# A minibinder for a gammaproteobacterial diguanylate cyclase

Target, a diguanylate cyclase from Gammaproteobacteria: MIMADHPQDICPVDHPECEALATLRSLRDENGRLATQVRTDPLTGLFNYRHFRESLQAELERTGRSGQPTALIIIDLDHFKQVNDRWGHEVGNLALRHTAECMHESMRRIDILCRYGGEEFTIIAPATGLAGAVKAAERLRRLLEARPLATGQGTLQLTASLGVAIHTSLHPLTAEAMVKQADAFMYQAKQTGRNRVCHPPLESAAASQVTTDERAALLG

Starting binder: MALTPENYEEIGKKLRKIFLKRKGLDPDSEEEFQKNLKEVEPFYDEVFEELYEEDLEEKRRNR

Predicted starting complex, target first:
Amino acid sequence: MIMADHPQDICPVDHPECEALATLRSLRDENGRLATQVRTDPLTGLFNYRHFRESLQAELERTGRSGQPTALIIIDLDHFKQVNDRWGHEVGNLALRHTAECMHESMRRIDILCRYGGEEFTIIAPATGLAGAVKAAERLRRLLEARPLATGQGTLQLTASLGVAIHTSLHPLTAEAMVKQADAFMYQAKQTGRNRVCHPPLESAAASQVTTDERAALLG
Amino acid sequence: MALTPENYEEIGKKLRKIFLKRKGLDPDSEEEFQKNLKEVEPFYDEVFEELYEEDLEEKRRNR
């Protein structure tokens, strides 16, 4: 999407080939292009929406090659508007940074942690099935609930509503469909009481244990 | 050793071979891998979760 020019960008001496105005427009265009190359959210340090989109597509393609599933977790902070309304924008920003810290503490190094928008966050979990993703989502939910945010004005209790979607070789999803599914479960979490993880039904499956020799070969 | 962006694909390839060998199948067979996906996915999850737990424990010790 291309932003329109600013309406006050006119040459003060009405010169049709004004060099100063052309330079201003060029600098604004370059600044806009550099901003779209940024991959992180400056407030939280998490990856931004553009990186999320590119990474999700890449991981879904990886599932097609490897057979390893990809999970997506969408997180929305409960009552975040009320946090801003009652405590102010500065405390709202502390809450967003605090959430990002909890995400980093509860997720693996391979997980891709993003700020999707205002109070929404996403986690792409490569090589992770539904049960593992639900466990990780619940770990984050419990950590956030258990760690109130200290503000300069007291403590603030935060919780989140989370939705999980799964993409496997047997039941593949497009990136758009995966986001829609996780978003729908996150919305279900909000509608059924908040502070919870909603997800597709878990199937029972017996896991095979790796032998000592196999573990050594795997890690060596 | 922790799962990293640099190694998880290679670990997954090794896990695939281990799984197929256990079933007495050709460890390099794409066809046999695809036929057994329902069993493979929980197998991956268990191993990767164990590696995560080991990484978390290592971080806790090193704080």
């Amino acid at each position: 999407m291309i932003m329109a020019d600013h309406p006050q960008d006119i040459c003060p001496v009405d010169h049709p080939e004004c060099e100063a105005l052309a330079t201003l427009r060029s600098l604004r265009d370059e600044n806009g292009r550099l901003a779209t190359q940024v991959r992180t959210d400056p407030l939280t340090g998490l990856f931004n929406y553009r990186h999320f989109r590119e990474s999700l597509q890449a991981e879904l393609e990886r599932t097609g090659r490897s057979g390893q599933p990809t999970a997506l977790i969408i997180i929305d902070l409960d009552h975040f508007k009320q946090v801003n309304d009652r405590w102010g924008h500065e405390v709202g920003n502390l809450a967003l940074r605090h959430t990002a810290e909890c995400m980093h503490e509860s997720m693996r190094r391979i997980d891709i942690l993003c700020r999707y928008g205002g109070e929404e966050f996403t986690i792409i979990a490569p090589a992770t099935g539904l049960a593992g993703a639900v466990k990780a989502a619940e770990r984050l939910r419990r950590l956030l609930e258990a760690r109130p945010l200290a503000t300069g004005q007291g403590t603030l209790q935060l919780t989140a509503s989370l939705g999980v979607a799964i993409h496997t070789s047997l039941h593949p999803l497009t990136a758009e469909a995966m986001v829609k599914q996780a978003d729908a479960f996150m919305y279900q979490a909000k509608q059924t009481g908040r502070n919870r993880v909603c997800h597709p039904p878990l199937e029972s499956a017996a896991a095979s244990q790796v032998t000592t020799d196999e573990r050594a070969a795997l890690l060596g | 050793m922790a799962l990293t962006p640099e190694n998880y694909e290679e670990i997954g390839k090794k896990l695939r071979k281990i799984f197929l060998k256990r079933k007495g199948l050709d460890p390099d067979s794409e066809e046999e891998f695809q036929k057994n996906l329902k069993e493979v996915e929980p197998f991956y999850d268990e191993v990767f979760e164990e590696l995560y737990e080991e990484d978390l424990e290592e971080k806790r010790r090193n704080r």

Every structure and outcome described here is a computational prediction, and none has been measured.

## The binder's C-terminal stretch

The variant p.Leu56Ile, in the binder's second helix, ranks about level with the starting design. Neither can be placed reliably on the target, so there are no contacts to compare, and the start remains the current lead.

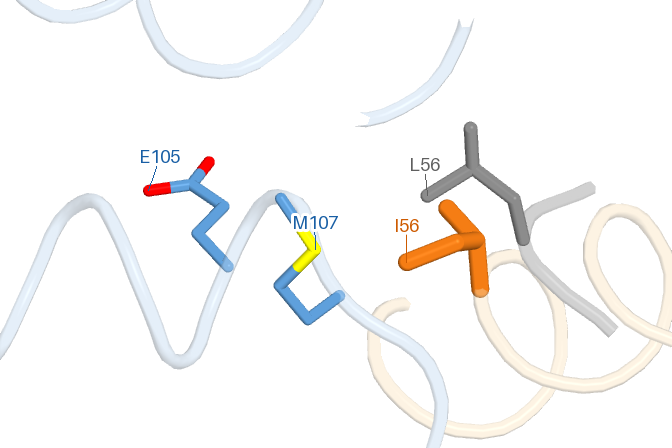
The change p.Leu56Ile with target Glu105 and Met107, showing the old side chain in gray, the new in orange and target residues in blue. Dashes in these pictures mark polar contacts in a single prediction; only those that persist from model to model count as bonds in the text.

With p.Arg63Val, at the binder's tip, the ranking again holds still. A small hydrocarbon replaces a long positive side chain, but the binder's position stays uncertain.

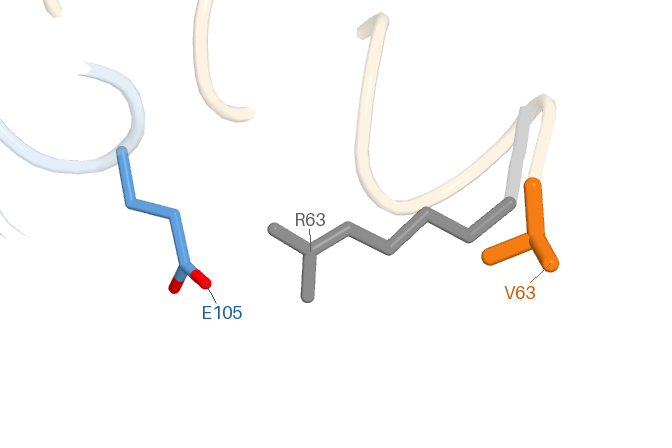
The change p.Arg63Val with target Glu105.

The change p.Glu49Ala also ranks about the same. The second helix loses a negative charge, and the alanine finds no consistent partner on the target. The starting design is kept.

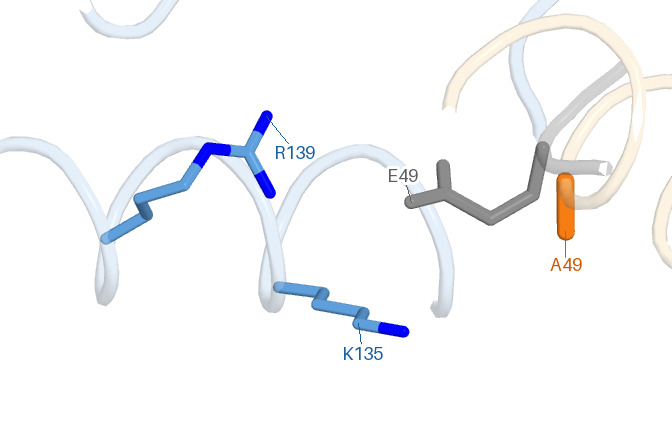
The change p.Glu49Ala with target Lys135 and Arg139.

## The two ends of the binder

In the first helix, p.Tyr8Arg ranks higher and becomes the current lead. The model now settles on a placement. Binder Arg8 forms a salt bridge with target Glu59, rests against Arg62 and Ile110, and makes a backbone hydrogen bond with Gln68. Pairing with the glutamate, which neutral tyrosine cannot do ionically, plausibly outweighs the nearby positive charge of Arg62.

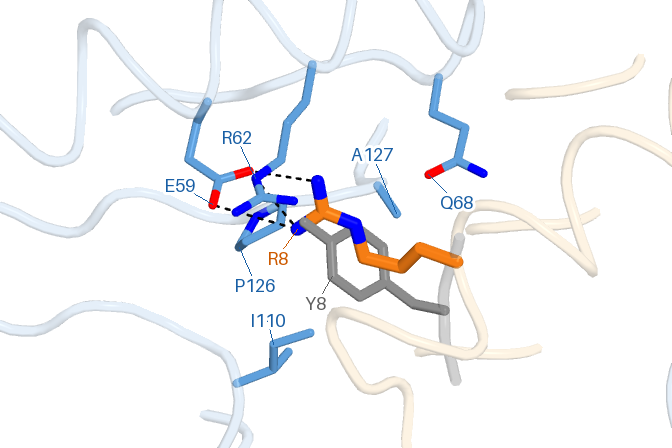
The change p.Tyr8Arg with target Glu59, Arg62, Gln68, Ile110, Pro126 and Ala127.

The variant p.Lys59Asp ranks alongside the current lead and is not kept. Binder Lys59 hydrogen-bonds to the backbone of target His104 and Met107 and lies against Arg109. Aspartate gives up those bonds for a salt bridge and a backbone hydrogen bond to Arg109, apparently an even trade.

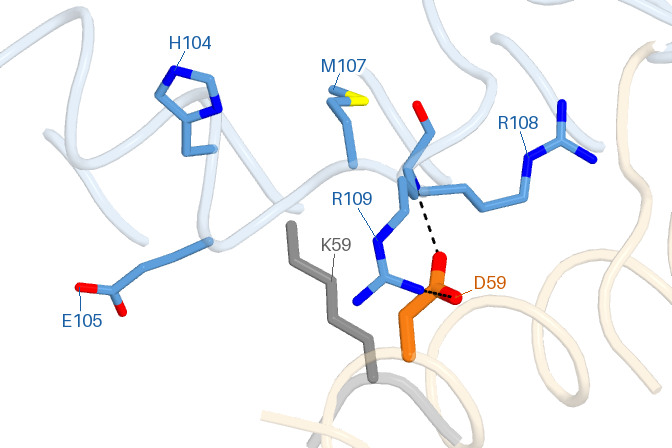
The change p.Lys59Asp with target His104, Glu105, Met107, Arg108 and Arg109.

Tried again with Arg8 present, p.Leu56Ile ranks higher and is carried forward. Leucine touches target Met107, Arg108 and Arg139; isoleucine keeps Met107 and Arg108, while binder Glu53 comes to rest on target Lys135. Branching closer to the backbone may seat the helix better. The earlier tie suggests that such a refinement shows only once the binder has a defined position.

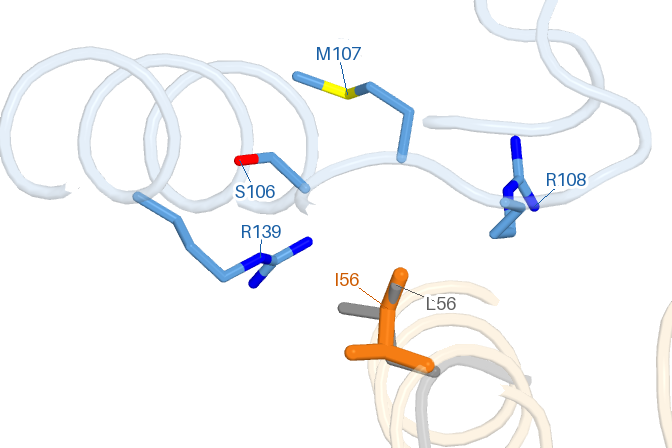
The change p.Leu56Ile with target Ser106, Met107, Arg108 and Arg139.

The variant p.Arg60Tyr ranks lower. It removes a positive charge near target Arg139, which looks helpful, but the tyrosine only grazes Glu105. Elsewhere, binder Ile18 replaces Ile11 against target Leu218, and hydrogen bonds from binder Arg8 to Gln68 and Arg22 to Ser208 disappear. These distant losses may outweigh any relief from repulsion.

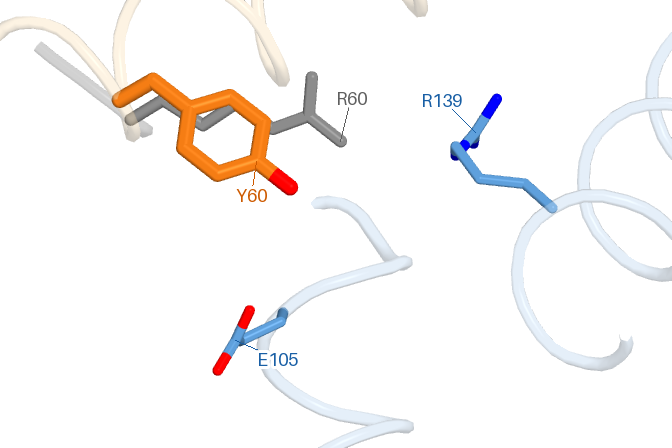
The change p.Arg60Tyr with target Glu105 and Arg139.

Shortening a side chain in the N-terminal loop, p.Leu3Val, gives a lower rank. Leucine lies against target Ile110, which valine hardly reaches. Binder Tyr52 moves onto Ile110 and bonds to the backbone of Pro126, but loses its hydrogen bond to target Asp111. Leucine's extra length seems to matter for covering this hydrophobic spot.

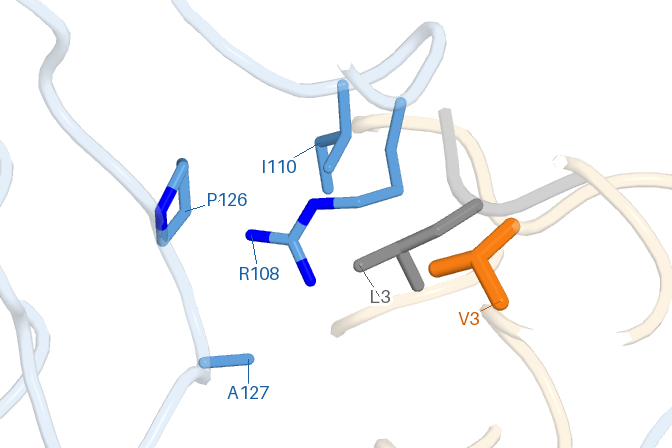
The change p.Leu3Val with target Arg108, Ile110, Pro126 and Ala127.

Although p.Arg8Lys preserves the charge, it ranks lower. Lysine retains the salt bridge to target Glu59 and the bond with Gln68, and still sits near the positive Arg62, but no longer nestles against Arg62 and Ile110. Arginine's broad, flat guanidinium group probably supplies a fit that charge alone cannot.

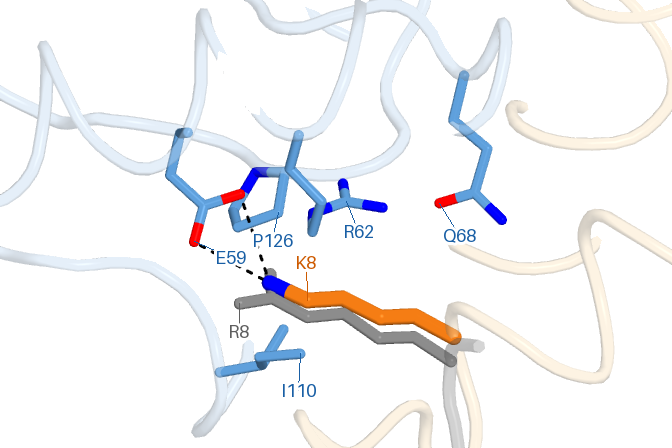
The change p.Arg8Lys with target Glu59, Arg62, Gln68, Ile110 and Pro126.

The variant p.Arg63Phe ranks below the current lead. Neither side chain touches the target consistently, so local contacts do not explain the result. Further away, binder Glu46, Tyr52 and Glu53 lose contacts with target Ser208, Asp111 and Lys135, respectively.

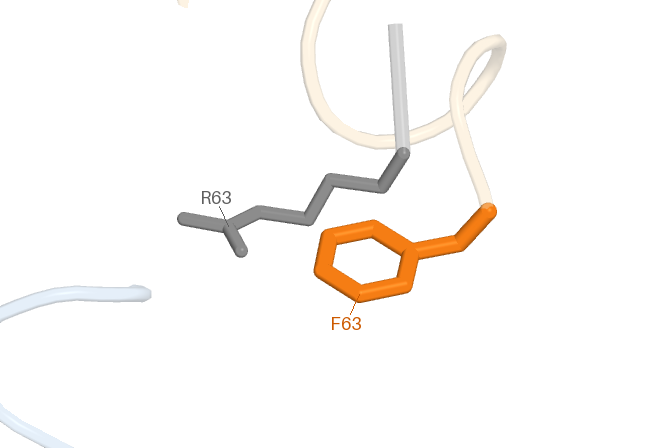
The change p.Arg63Phe, with the old binder overlaid on the new pose and no target residue near enough to draw.

## The middle of the binder's helices

In the first helix, p.Ile18Phe ranks higher and gives a new current lead. Isoleucine touches only target Glu214, whereas the larger ring also reaches Leu218, which binder Ile11 and Lys14 now leave. Binder Val47 gains contact with target Leu219, and binder Arg63 a salt bridge with Glu105, although Arg8 loses its bond with Gln68. Better coverage of the target's neighboring leucines is a likely reason for the gain.

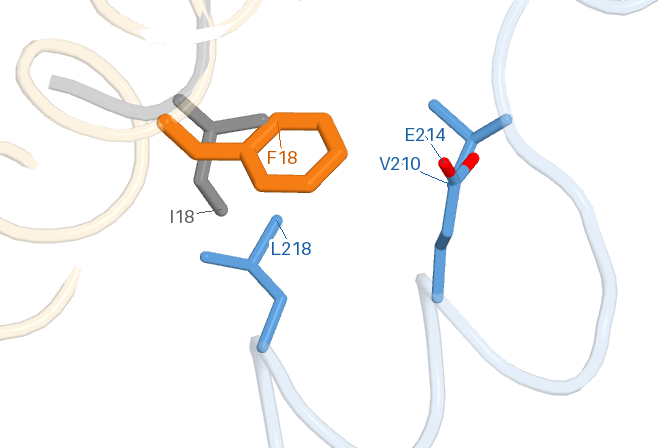
The change p.Ile18Phe with target Val210, Glu214 and Leu218.

The rank falls much lower with p.Phe48Met. The ring lies against both target Gln68 and Ala127, while methionine keeps only Ala127. Binder Phe33 also leaves target Gly67, and Tyr52 leaves Asp111. Both side chains are hydrophobic, so this site appears to need the breadth and rigidity of a ring.

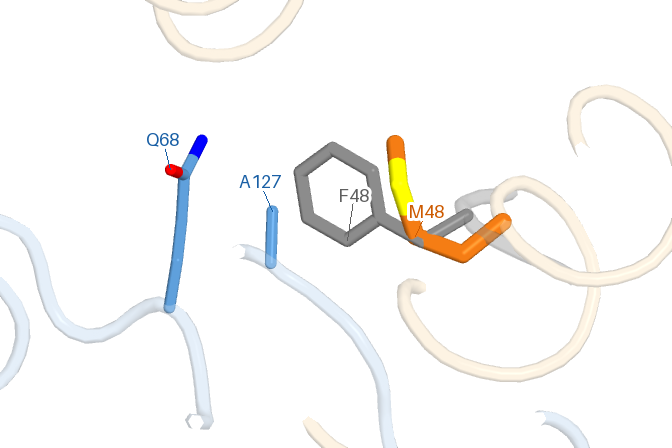
The change p.Phe48Met with target Gln68 and Ala127.

One position along, p.Glu49Gln also ranks far lower. Glutamate sits against target Gly132 and forms a salt bridge with Lys135; neutral glutamine only brushes them. Binder Glu53 takes over the bridge, but Val47 and Tyr52 lose contacts. The charge probably helps hold this helix in place. Removing it with alanine made no difference earlier, but that comparison started from a design with no reliable placement.

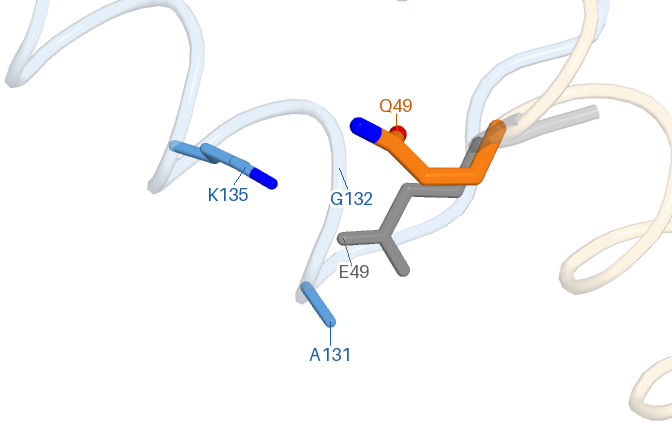
The change p.Glu49Gln with target Ala131, Gly132 and Lys135.

The variant p.Ile56Gln ranks far below the current lead. Isoleucine here rests on target Met107 and Arg139, and with glutamine the binder can no longer be placed with confidence. Methionine and the carbon stem of arginine offer a greasy surface that suits leucine or isoleucine and probably accommodates a polar amide poorly.

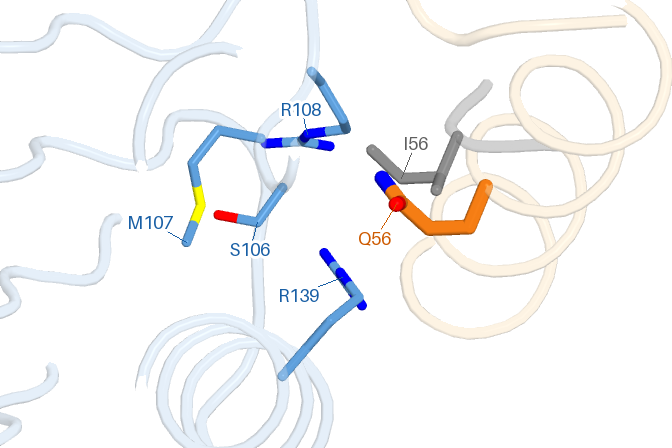
The change p.Ile56Gln with target Ser106, Met107, Arg108 and Arg139.

Adding a hydroxyl through p.Phe43Tyr leaves the design ranked lower. Tyrosine keeps phenylalanine's contact with target Val210, reaches Gln209 and hydrogen-bonds to Glu214. However, binder Val47 leaves target Leu219 and Glu53 leaves Lys135. The new bond may come at the cost of the helix's fit elsewhere, so a gain at one residue need not improve the whole design.

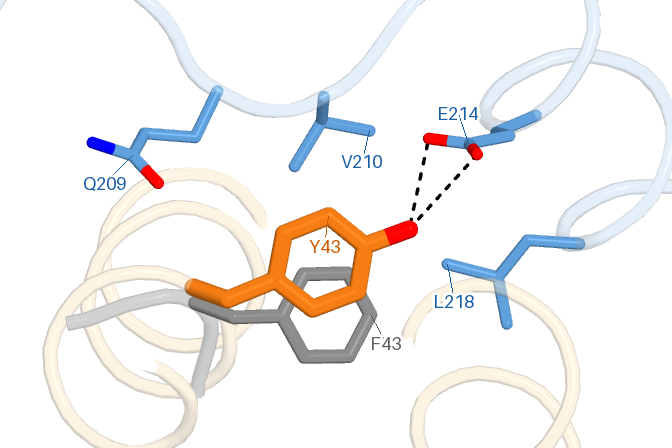
The change p.Phe43Tyr with target Gln209, Val210, Glu214 and Leu218.

## The target loop around Arg109

The variant p.Leu3Gln ranks much lower. Glutamine only skims target Arg109 and Ile110, where leucine sat firmly on Ile110, and the binder shifts. Binder Asp45 gains contacts with target Gly129 and Ala131, but Pro5 leaves Ile110, Arg8 leaves Arg62 and Glu41 leaves Thr168. Together with the valine result, this suggests that position 3 needs both reach and hydrophobicity.

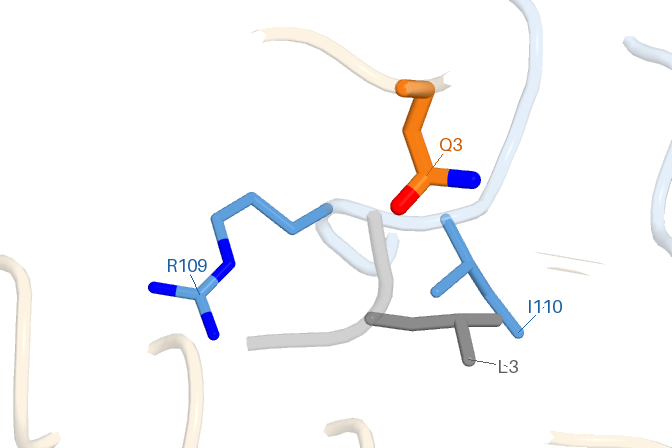
The change p.Leu3Gln with target Arg109 and Ile110, the old binder overlaid on the new pose.

With p.Lys59Glu the design ranks higher, and the change is kept. Lysine's hydrogen bonds to the backbone of target His104 and Met107 disappear, and glutamate only lightly touches Met107 and Arg109. Elsewhere, binder Arg16 bonds to the backbone of target Arg65, and Phe43 reaches Gln209. Local contacts do not account for the gain. Aspartate merely tied in an earlier background, so negative charge alone is not an established explanation; glutamate's greater tendency to form helices may contribute.

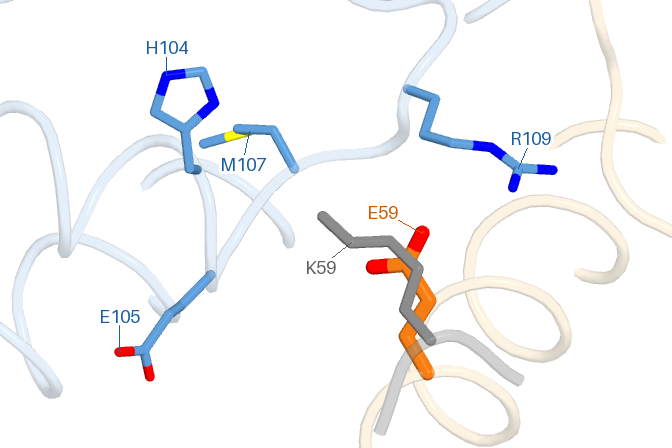
The change p.Lys59Glu with target His104, Glu105, Met107 and Arg109.

## What this target wants from a binder

The best design carries p.Tyr8Arg, p.Ile18Phe, p.Leu56Ile and p.Lys59Glu. It ranks far higher than the start, and its interface is predicted with confidence.

Final binder: MALTPENREEIGKKLRKFFLKRKGLDPDSEEEFQKNLKEVEPFYDEVFEELYEEDIEEERRNR

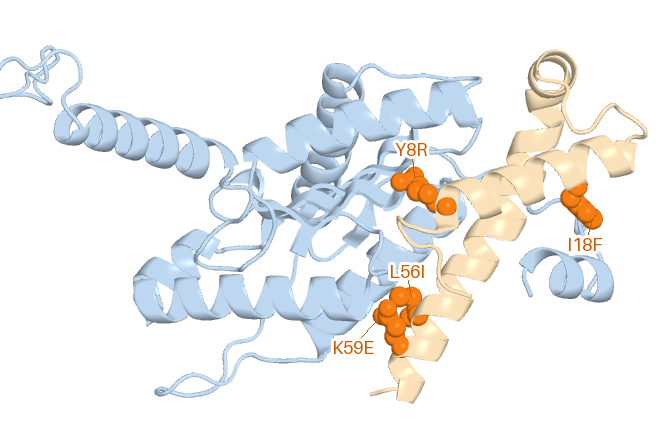
The whole final complex, with the target in pale blue, the binder in pale orange and side chains that differ from the start as orange spheres.

The predictions favor hydrophobic side chains of particular shapes: binder Leu3 on target Ile110, Phe18 on Leu218, Phe43 on Val210, Phe48 across Gln68 and Ala127, and Ile56 against Met107, Arg108 and Arg139. They also favor arginine at binder position 8, paired with target Glu59, and glutamate at 49, paired with Lys135. Glutamate is preferred to lysine at binder position 59, for less certain reasons.

Other contacts in the final model were not tested directly. Binder Leu15, Val47 and Leu51 cover target Leu218 and Leu219, and Tyr52 hydrogen-bonds to Asp111. Salt bridges join binder Arg22 to target Glu214, Glu46 and Glu50 to Arg215, and Glu53 to Arg139.

The largest predicted losses come from glutamine at binder positions 3, 49 or 56 and methionine at 48. The predictions also argue against valine at 3, lysine at 8, and tyrosine at 43 or 60, as well as phenylalanine at 63, where the ring finds no partner on the target.